Q: An arginine on a strand of the target, a 4-fold beta flower domain-containing protein, meets several residues of this nanobody's CDR3 loop.

Target: MKTKVYRWNGQYFGFIYNDRLFDKNSKYLGWIDGGEVWQKNGHYLGEIVDECYILRRVNMAARAVRAVRATPAVPAVPAAPAARAARAARASTVDALDQY

Starting nanobody: EVQLVESGGGLVQPGGSLRLSCTTSTSIFRFALMGWYRQAPGKQRELVASIDRYGSTYYADSMKGRFTISRDNARNTVFLEMNNLTTEDTAVYYCNAVSIDLYSRITNYWGQGTQVTVSS

Here is the predicted structure of the unmutated complex.
């Protein structure tokens, strides 16, 4: 099952499939482990919020780089869902997806 | 190098208003989480307000309704309008910029601060 992922402003970004994160064009970006999201290069990206958003706290200690996991097969590009309403800002956080 | 330059602080009577400005010399401003913090003597630095790259704002509960943060991306400037000031608002106010690189590493940039004094 592909779980749709949105930017904090409500724009459709991509999806999670088999604990892997992809953008809307099925480009592999990283993996999910226990609600945390890690970039394919092993750097910490952020945390899943409300199942379909990824936020990065800016007031946390640096996380150690993790070992790179195997690159998954490219899944079929899913149909894009409608955009959502923008979410209210939270203290000391940014949308982890701003870099993408 | 990133520099943040605050201005607009000063002495004001209770009930008065001030507008702080923070200008940066870097184009990274357009993507940064911009914010204002303050630190009163003997207290820890605290978040006052922040504004993200899309203009979405956050305010600490004690500032809600009295302070307004805004940004002018063309001028690389963030503002804090402070109204109905009380002596409890006396502090050094710091401009902050937070950037995230391609490795999701956080860098905080701070201005040198501008003093706000609310006194009779």
């Amino acid at each position: 099952m592909k779980t749709k992922v949105y930017r904090w402003n409500g724009q459709y970004f991509g999806f999670i499939y088999n604990d892997r994160l992809f953008d809307k064009n099925s480009k592999y970006l990283g993996w999910i482990d226990g609600g945390e999201v890690w970039q394919k290069n092993g750097h910490y990206l952020g945390e899943i919020v409300d199942e379909c958003y990824i936020l990065r706290r800016v007031n946390m200690a640096a996380r150690a780089v993790r070992a790179v996991r195997a690159t998954p097969a490219v899944p079929a590009v899913p149909a894009a869902p409608a955009a959502r309403a923008a979410r209210a800002a939270r203290a000391s956080t940014v949308d982890a997806l701003d870099q993408y | 190098e990133v520099q943040l330059v605050e201005s607009g602080g000063g002495l004001v009577q209770p009930g008065g208003s001030l507008r702080l400005s923070c200008t940066t010399s870097t184009s990274i401003f357009r993507f940064a989480l911009m914010g204002w913090y303050r630190q009163a003597p003997g207290k820890q630095r605290e978040l006052v307000a922040s504004i993200d790259r899309y203009g979405s704002t956050y305010y600490a509960d004690s500032m809600k309704g009295r302070f307004t943060i805004s940004r002018d991306n063309a001028r690389n400037t963030v503002f804090l309008e402070m109204n109905n000031l009380t002596t409890e608002d006396t502090a050094v106010y710091y401009c902050n910029a937070v950037s995230i690189d391609l490795y999701s590493r956080i860098t905080n940039y701070w201005g040198q601060g501008t003093q706000v004094t609310v006194s009779s």

How should I read the comparisons?

A: The structures are computer models, and every binding effect is predicted from them, not measured. That arginine is target Arg56. Numbering is sequential along each chain, with no antibody scheme, and swaps are always in the binder.

Q: The first variant takes Tyr103 to Phe, Ser104 to Gly and Arg105 to Glu. Tyr103 rests on target His43, Ser104 touches target Leu45 and hydrogen-bonds to Arg56 and Gln99, and Arg105 has no steady partner. Does this hurt predicted binding?

A: Yes, badly. No reliable pose emerges. Glycine may loosen CDR3, but its effect isn't isolated.

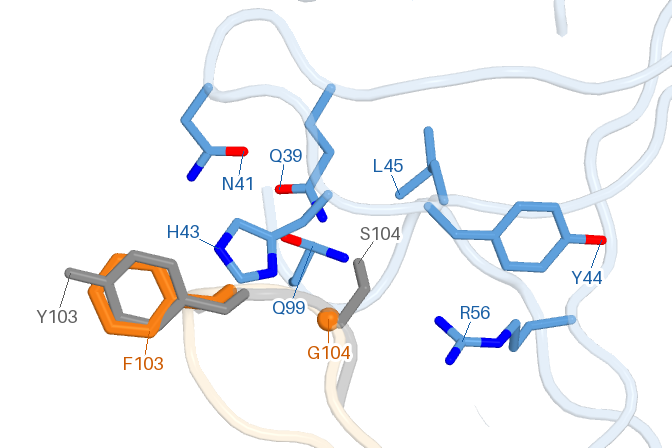
Ser104 to Gly and Tyr103 to Phe near target His43, Leu45 and Arg56, with old side chains gray, new ones orange and target residues blue. In every panel, a dashed line is a polar contact in that particular model; the text counts only contacts that most of the models share.

Q: Before I order Arg53 to His, Val98 to Leu and Ile100 to Asp, is binding expected to suffer? Arg53 contacts target Asp98, Val98 target Val58, and Ile100 target Arg56 and Val94.

A: Yes, greatly, and the placement becomes uncertain. One possible cost is putting a charge against greasy target Val94.

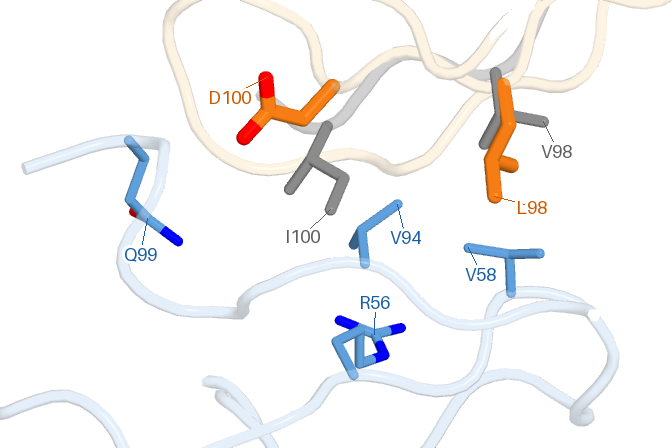
Ile100 to Asp and Val98 to Leu, overlaid on the earlier pose, near target Arg56, Val58 and Val94.

Q: Classify the predicted effect of Tyr58 to Phe, Leu102 to Ser and Ile106 to Phe. Tyr58 covers target Ala89, Arg90 and Ala91, Leu102's backbone hydrogen-bonds to target Gln39, and Ile106 lies against target Arg56 and Val58.

A: Strongly detrimental, with no dependable pose. A ring may be too bulky at binder position 106.

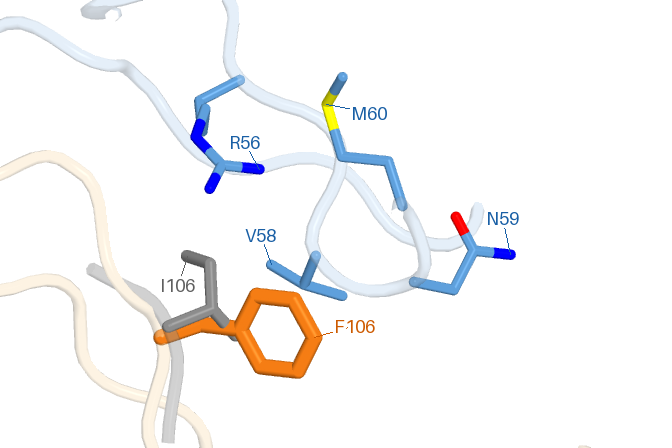
Ile106 to Phe beside target Arg56 and Val58.

Q: Do Tyr54 to Phe, Ser104 to Thr and Ile106 to Val hurt? Tyr54 grazes target Asn9 and Asp98, and the others both contact target Arg56.

A: Yes, predicted binding falls sharply. The pose is unresolved, though threonine's branch might crowd the backbone bond to target Arg56.

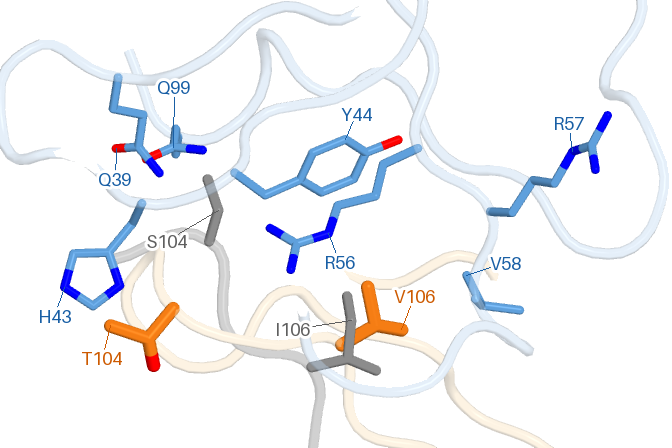
Ser104 to Thr and Ile106 to Val near target Arg56 and Val58.

Q: Before ordering Leu33 to Phe, Tyr54 to Thr and Tyr58 to Ile, should I expect harm? Leu33 touches target Val94, and the tyrosines meet target loops at Asn9 and Arg90.

A: Yes, a large predicted loss, without a trustworthy pose. Isoleucine may poorly replace a flat ring lying along a loop.

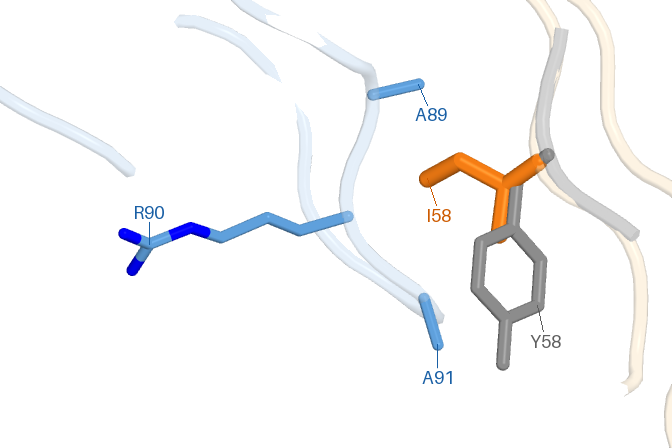
Tyr58 to Ile, overlaid on the earlier pose, against target Ala89, Arg90 and Ala91.

Q: How would you class Asp52 to Asn, Leu102 to Arg and Asn108 to Leu? Asp52 lacks a steady contact, Leu102 bonds to target Gln39, and Asn108 brushes target Val58.

A: Detrimental to predicted affinity. Arg102 keeps the backbone bond, while Asn52 skims target Trp8 and Leu108 target Val58. These contacts don't explain the loss.

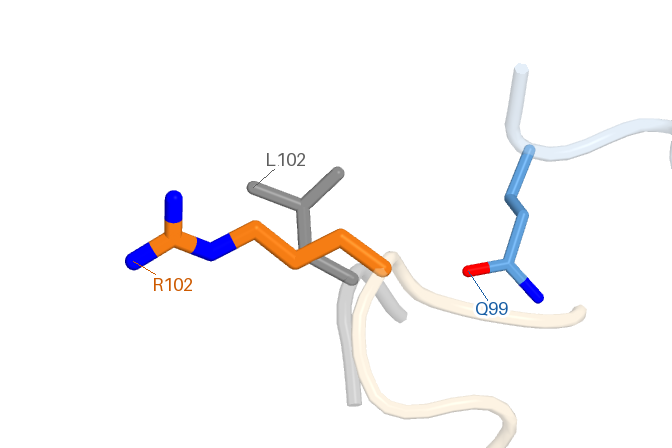
Leu102 to Arg near target Gln99.

Q: Do Ser56 to Tyr, Thr57 to Ile and Tyr58 to Phe hurt? All face the target loop around Ala89, the first two only lightly touching.

A: Yes, modelled binding weakens. Tyr56 reaches target Asn9 and Ala86, and the other two keep their contacts, but binder Leu102 loses its bond to target Gln39. Perhaps added bulk in CDR2 nudges CDR3.

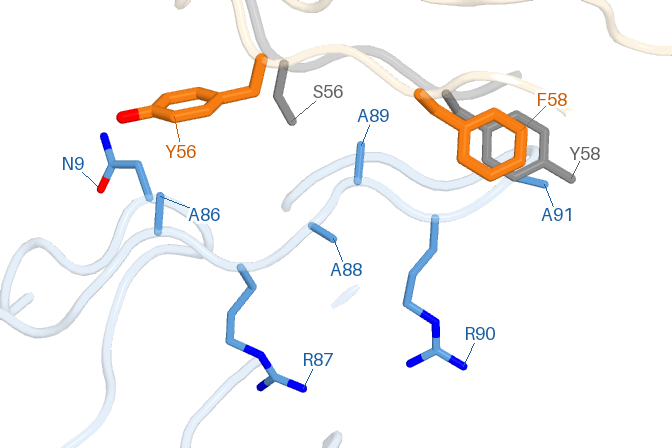
Tyr58 to Phe and Ser56 to Tyr near target Asn9 and Ala86 through Ala91.

Q: Before I order Ser104 to Ala and Asn108 to His, will binding suffer? Ser104 contacts target Leu45, Arg56 and Gln99, while Asn108 just reaches target Val58.

A: No, they're actually predicted to help, and this becomes the current lead. Ala104 loses the bond to target Gln99 but keeps the other contacts. His108 presses on target Val58 and hydrogen-bonds to its backbone, a plausible gain, though either swap could be responsible.

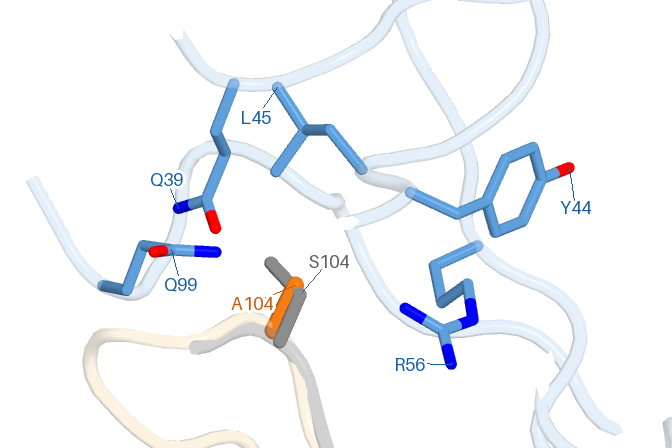
Ser104 to Ala among target Leu45, Arg56 and Gln99.

Q: Classify Asp101 to Tyr with Ala104 to Phe. Asp101 grazes target Gln99, and Ala104 sits against target Leu45 and Arg56.

A: Heavily detrimental in the prediction, with no settled pose. Binder position 104 probably lacks room for a ring.

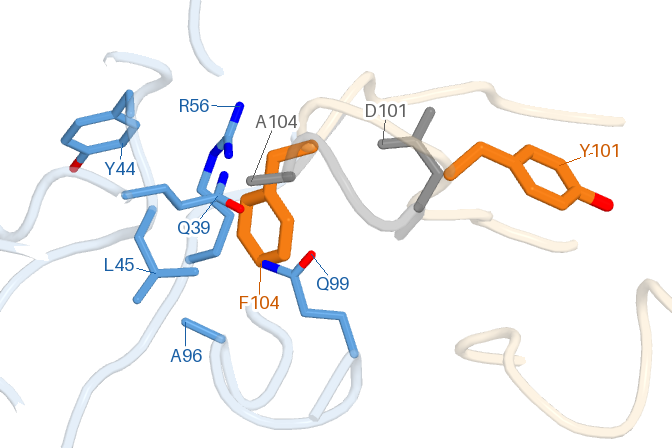
Ala104 to Phe and Asp101 to Tyr near target Leu45, Arg56 and Gln99.

Q: Do Thr57 to Val, Asp101 to Gln and His108 to Val hurt? The first two skim target Ala89 and Gln99 respectively, and His108 bonds to target Val58.

A: Yes, computed binding is far worse, and the pose is unreliable. Valine's side chain cannot make histidine's hydrogen bond, which may contribute.

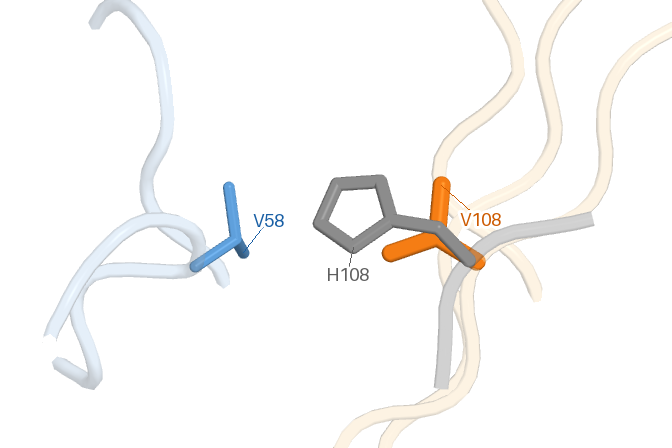
His108 to Val beside target Val58.

Q: Before Asp52 to Asn, Arg53 to Lys and Ser56 to Gly go on the order sheet, do they hurt? Asp52 has no steady partner, Arg53 forms a salt bridge and a hydrogen bond with target Asp98, and Ser56 brushes target Arg87 through Ala89.

A: No, predicted binding improves, and all three enter the current lead. Lys53 keeps the salt bridge, while Asn52 and Gly56 graze target Ala89. Glycine might ease the CDR2 turn, but the contacts show no clear cause.

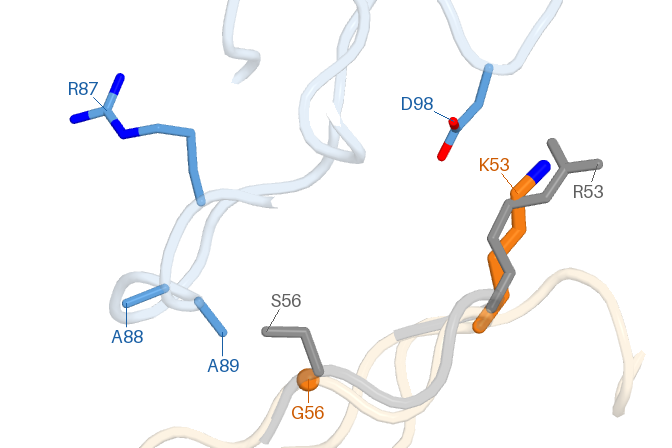
Arg53 to Lys and Ser56 to Gly near target Ala89 and Asp98.

Q: Are Leu102 to Asn and Ile106 to Asp enhancing, neutral or detrimental? Leu102 bonds to target Gln39, and Ile106 leans on target Arg56 and Val58.

A: Severely detrimental, by prediction. Asn102 adds a backbone bond to target Asn41 and Asp106 a salt bridge to target Arg56. But the pose shifts, costing binder Ala104 its contacts and His108 its packing. The new charge pair apparently fails to repay the disturbed fit.

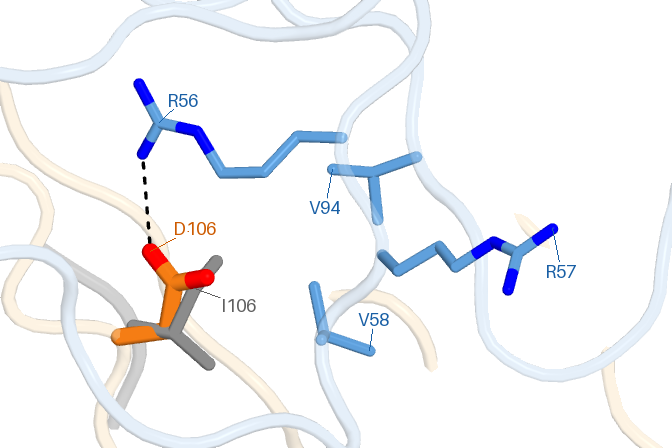
Ile106 to Asp beside target Arg56 and Val58.

Q: Do Tyr58 to Trp, Ile100 to Asn and His108 to Asn hurt? Tyr58 covers target Arg90 and Ala91, Ile100 lightly touches the target around Arg56 and Val94, and His108 holds target Val58.

A: Yes, predicted binding drops steeply. With no credible pose, the cause is unclear, though binder position 100 may prefer a nonpolar residue.

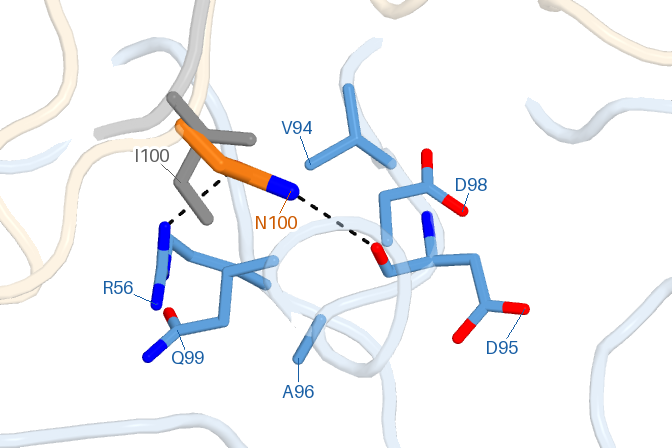
Ile100 to Asn near target Arg56 and Val94.

Q: Before I order Lys53 to Gly, Gly56 to Asp and Tyr58 to Phe, is there a penalty? Lys53 pairs with target Asp98, Gly56 grazes target Ala89, and Tyr58 covers target Arg90 and Ala91.

A: Yes, a large predicted one. Phe58 still lies along the loop, but Gly53 and Asp56 make no steady contact. The missing salt bridge is a likely contributor.

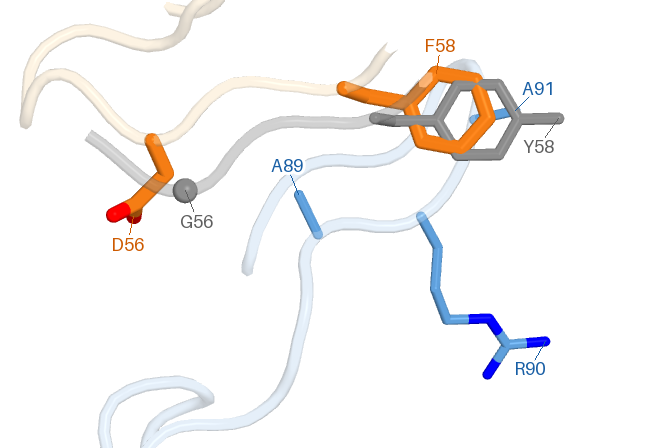
Tyr58 to Phe and Gly56 to Asp near target Ala89 through Ala91.

Q: Classify Gly56 to Ser, Leu102 to Gly and His108 to Asn. They currently meet target Ala89, Gln39 and Val58, respectively.

A: Very detrimental to modelled affinity. Ser56 hydrogen-bonds to the target backbone at Arg87 and Ala89, and Gly102 keeps its bond, but Asn108 hardly reaches target Val58. That loss, or a floppier CDR3, may outweigh the new bonds.

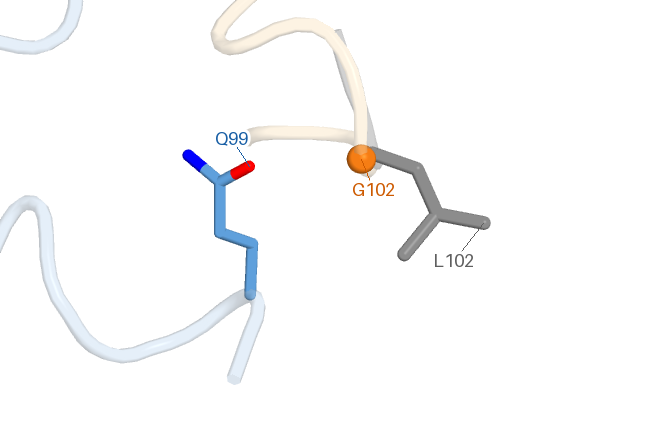
Leu102 to Gly near target Gln99.

Q: Do Lys53 to Arg, Gly56 to Ser and His108 to Gln hurt? Their present partners are target Asp98, Ala89 and Val58.

A: Yes, predicted binding is much poorer. Arg53 keeps the salt bridge, Ser56 only skims the target, and Gln108 touches target Val58 without the hydrogen bond. Such modest changes don't readily explain so large a drop.

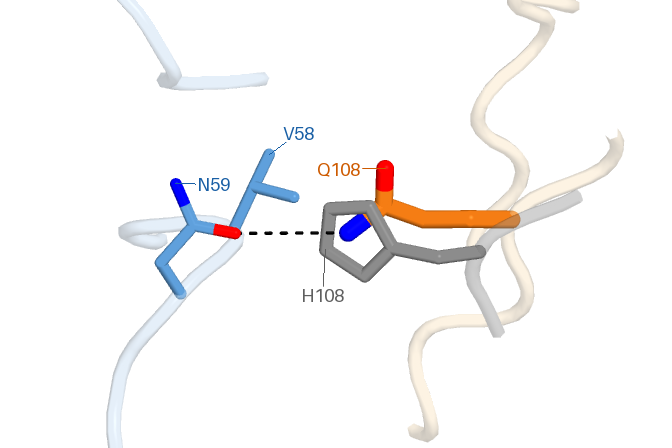
His108 to Gln beside target Val58 and Asn59.

Q: Before I order Phe29 to Ser, Lys53 to Arg and His108 to Gln, does binding suffer? Phe29, in CDR1, has no steady contact, while the others hold target Asp98 and Val58.

A: No, it's predicted to improve, making this the current lead. Arg53 keeps its bridge, and Gln108 rests on target Val58 and hydrogen-bonds to target Asn59. Binder Ala32 gains contact with target Val94, and binder Tyr54 a bond to target Asp98. Ser29 has no steady partner either. Only Ser29 and Gly56 distinguish this from the previous variant, so one or both probably help indirectly, through loop shape.

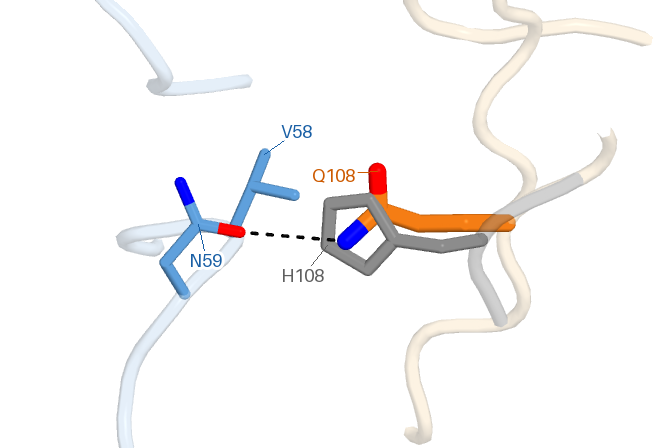
His108 to Gln with target Val58 and Asn59.

Q: Which design comes out best overall?

A: That one, with a confidently modelled interface and far better predicted binding than the start. It carries Phe29 to Ser, Asp52 to Asn, Ser56 to Gly, Ser104 to Ala and Asn108 to Gln.

Its sequence: EVQLVESGGGLVQPGGSLRLSCTTSTSISRFALMGWYRQAPGKQRELVASINRYGGTYYADSMKGRFTISRDNARNTVFLEMNNLTTEDTAVYYCNAVSIDLYARITQYWGQGTQVTVSS

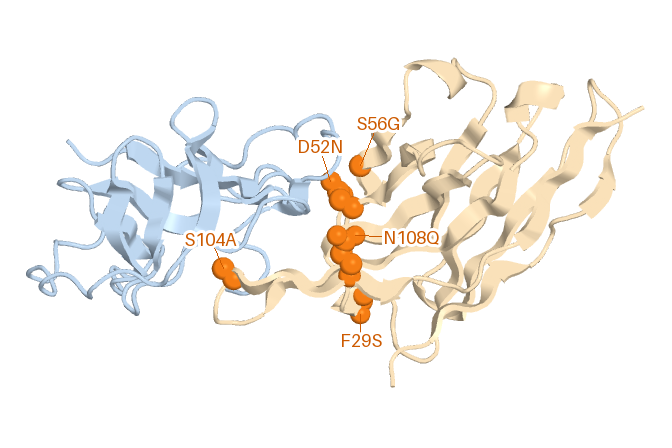
The final complex, with the target pale blue, the binder pale orange and side chains that differ from the start as orange spheres.

Q: So what does this target want from a binder?

A: In CDR3, the predictions favor backbone bonds from binder positions 102 and 104 to target Gln39 and Arg56, with a small alanine at 104. Around them belong nonpolar Val98, Ile100 and Ile106, Tyr103 against target His43, and a glutamine or histidine at 108 that can both touch target Val58 and hydrogen-bond nearby.

Elsewhere in the binder, they favor a positive charge at 53 for target Asp98, glycine at 56, Tyr58 and Leu47 on the target loop at Ala91, and Ala32 and Leu33 against target Val94.

They disfavor bulk at binder position 104, polar residues at 100, charge or rings at 106, and losing the salt bridge at 53. Because every variant combines swaps, each single-position preference remains an inference.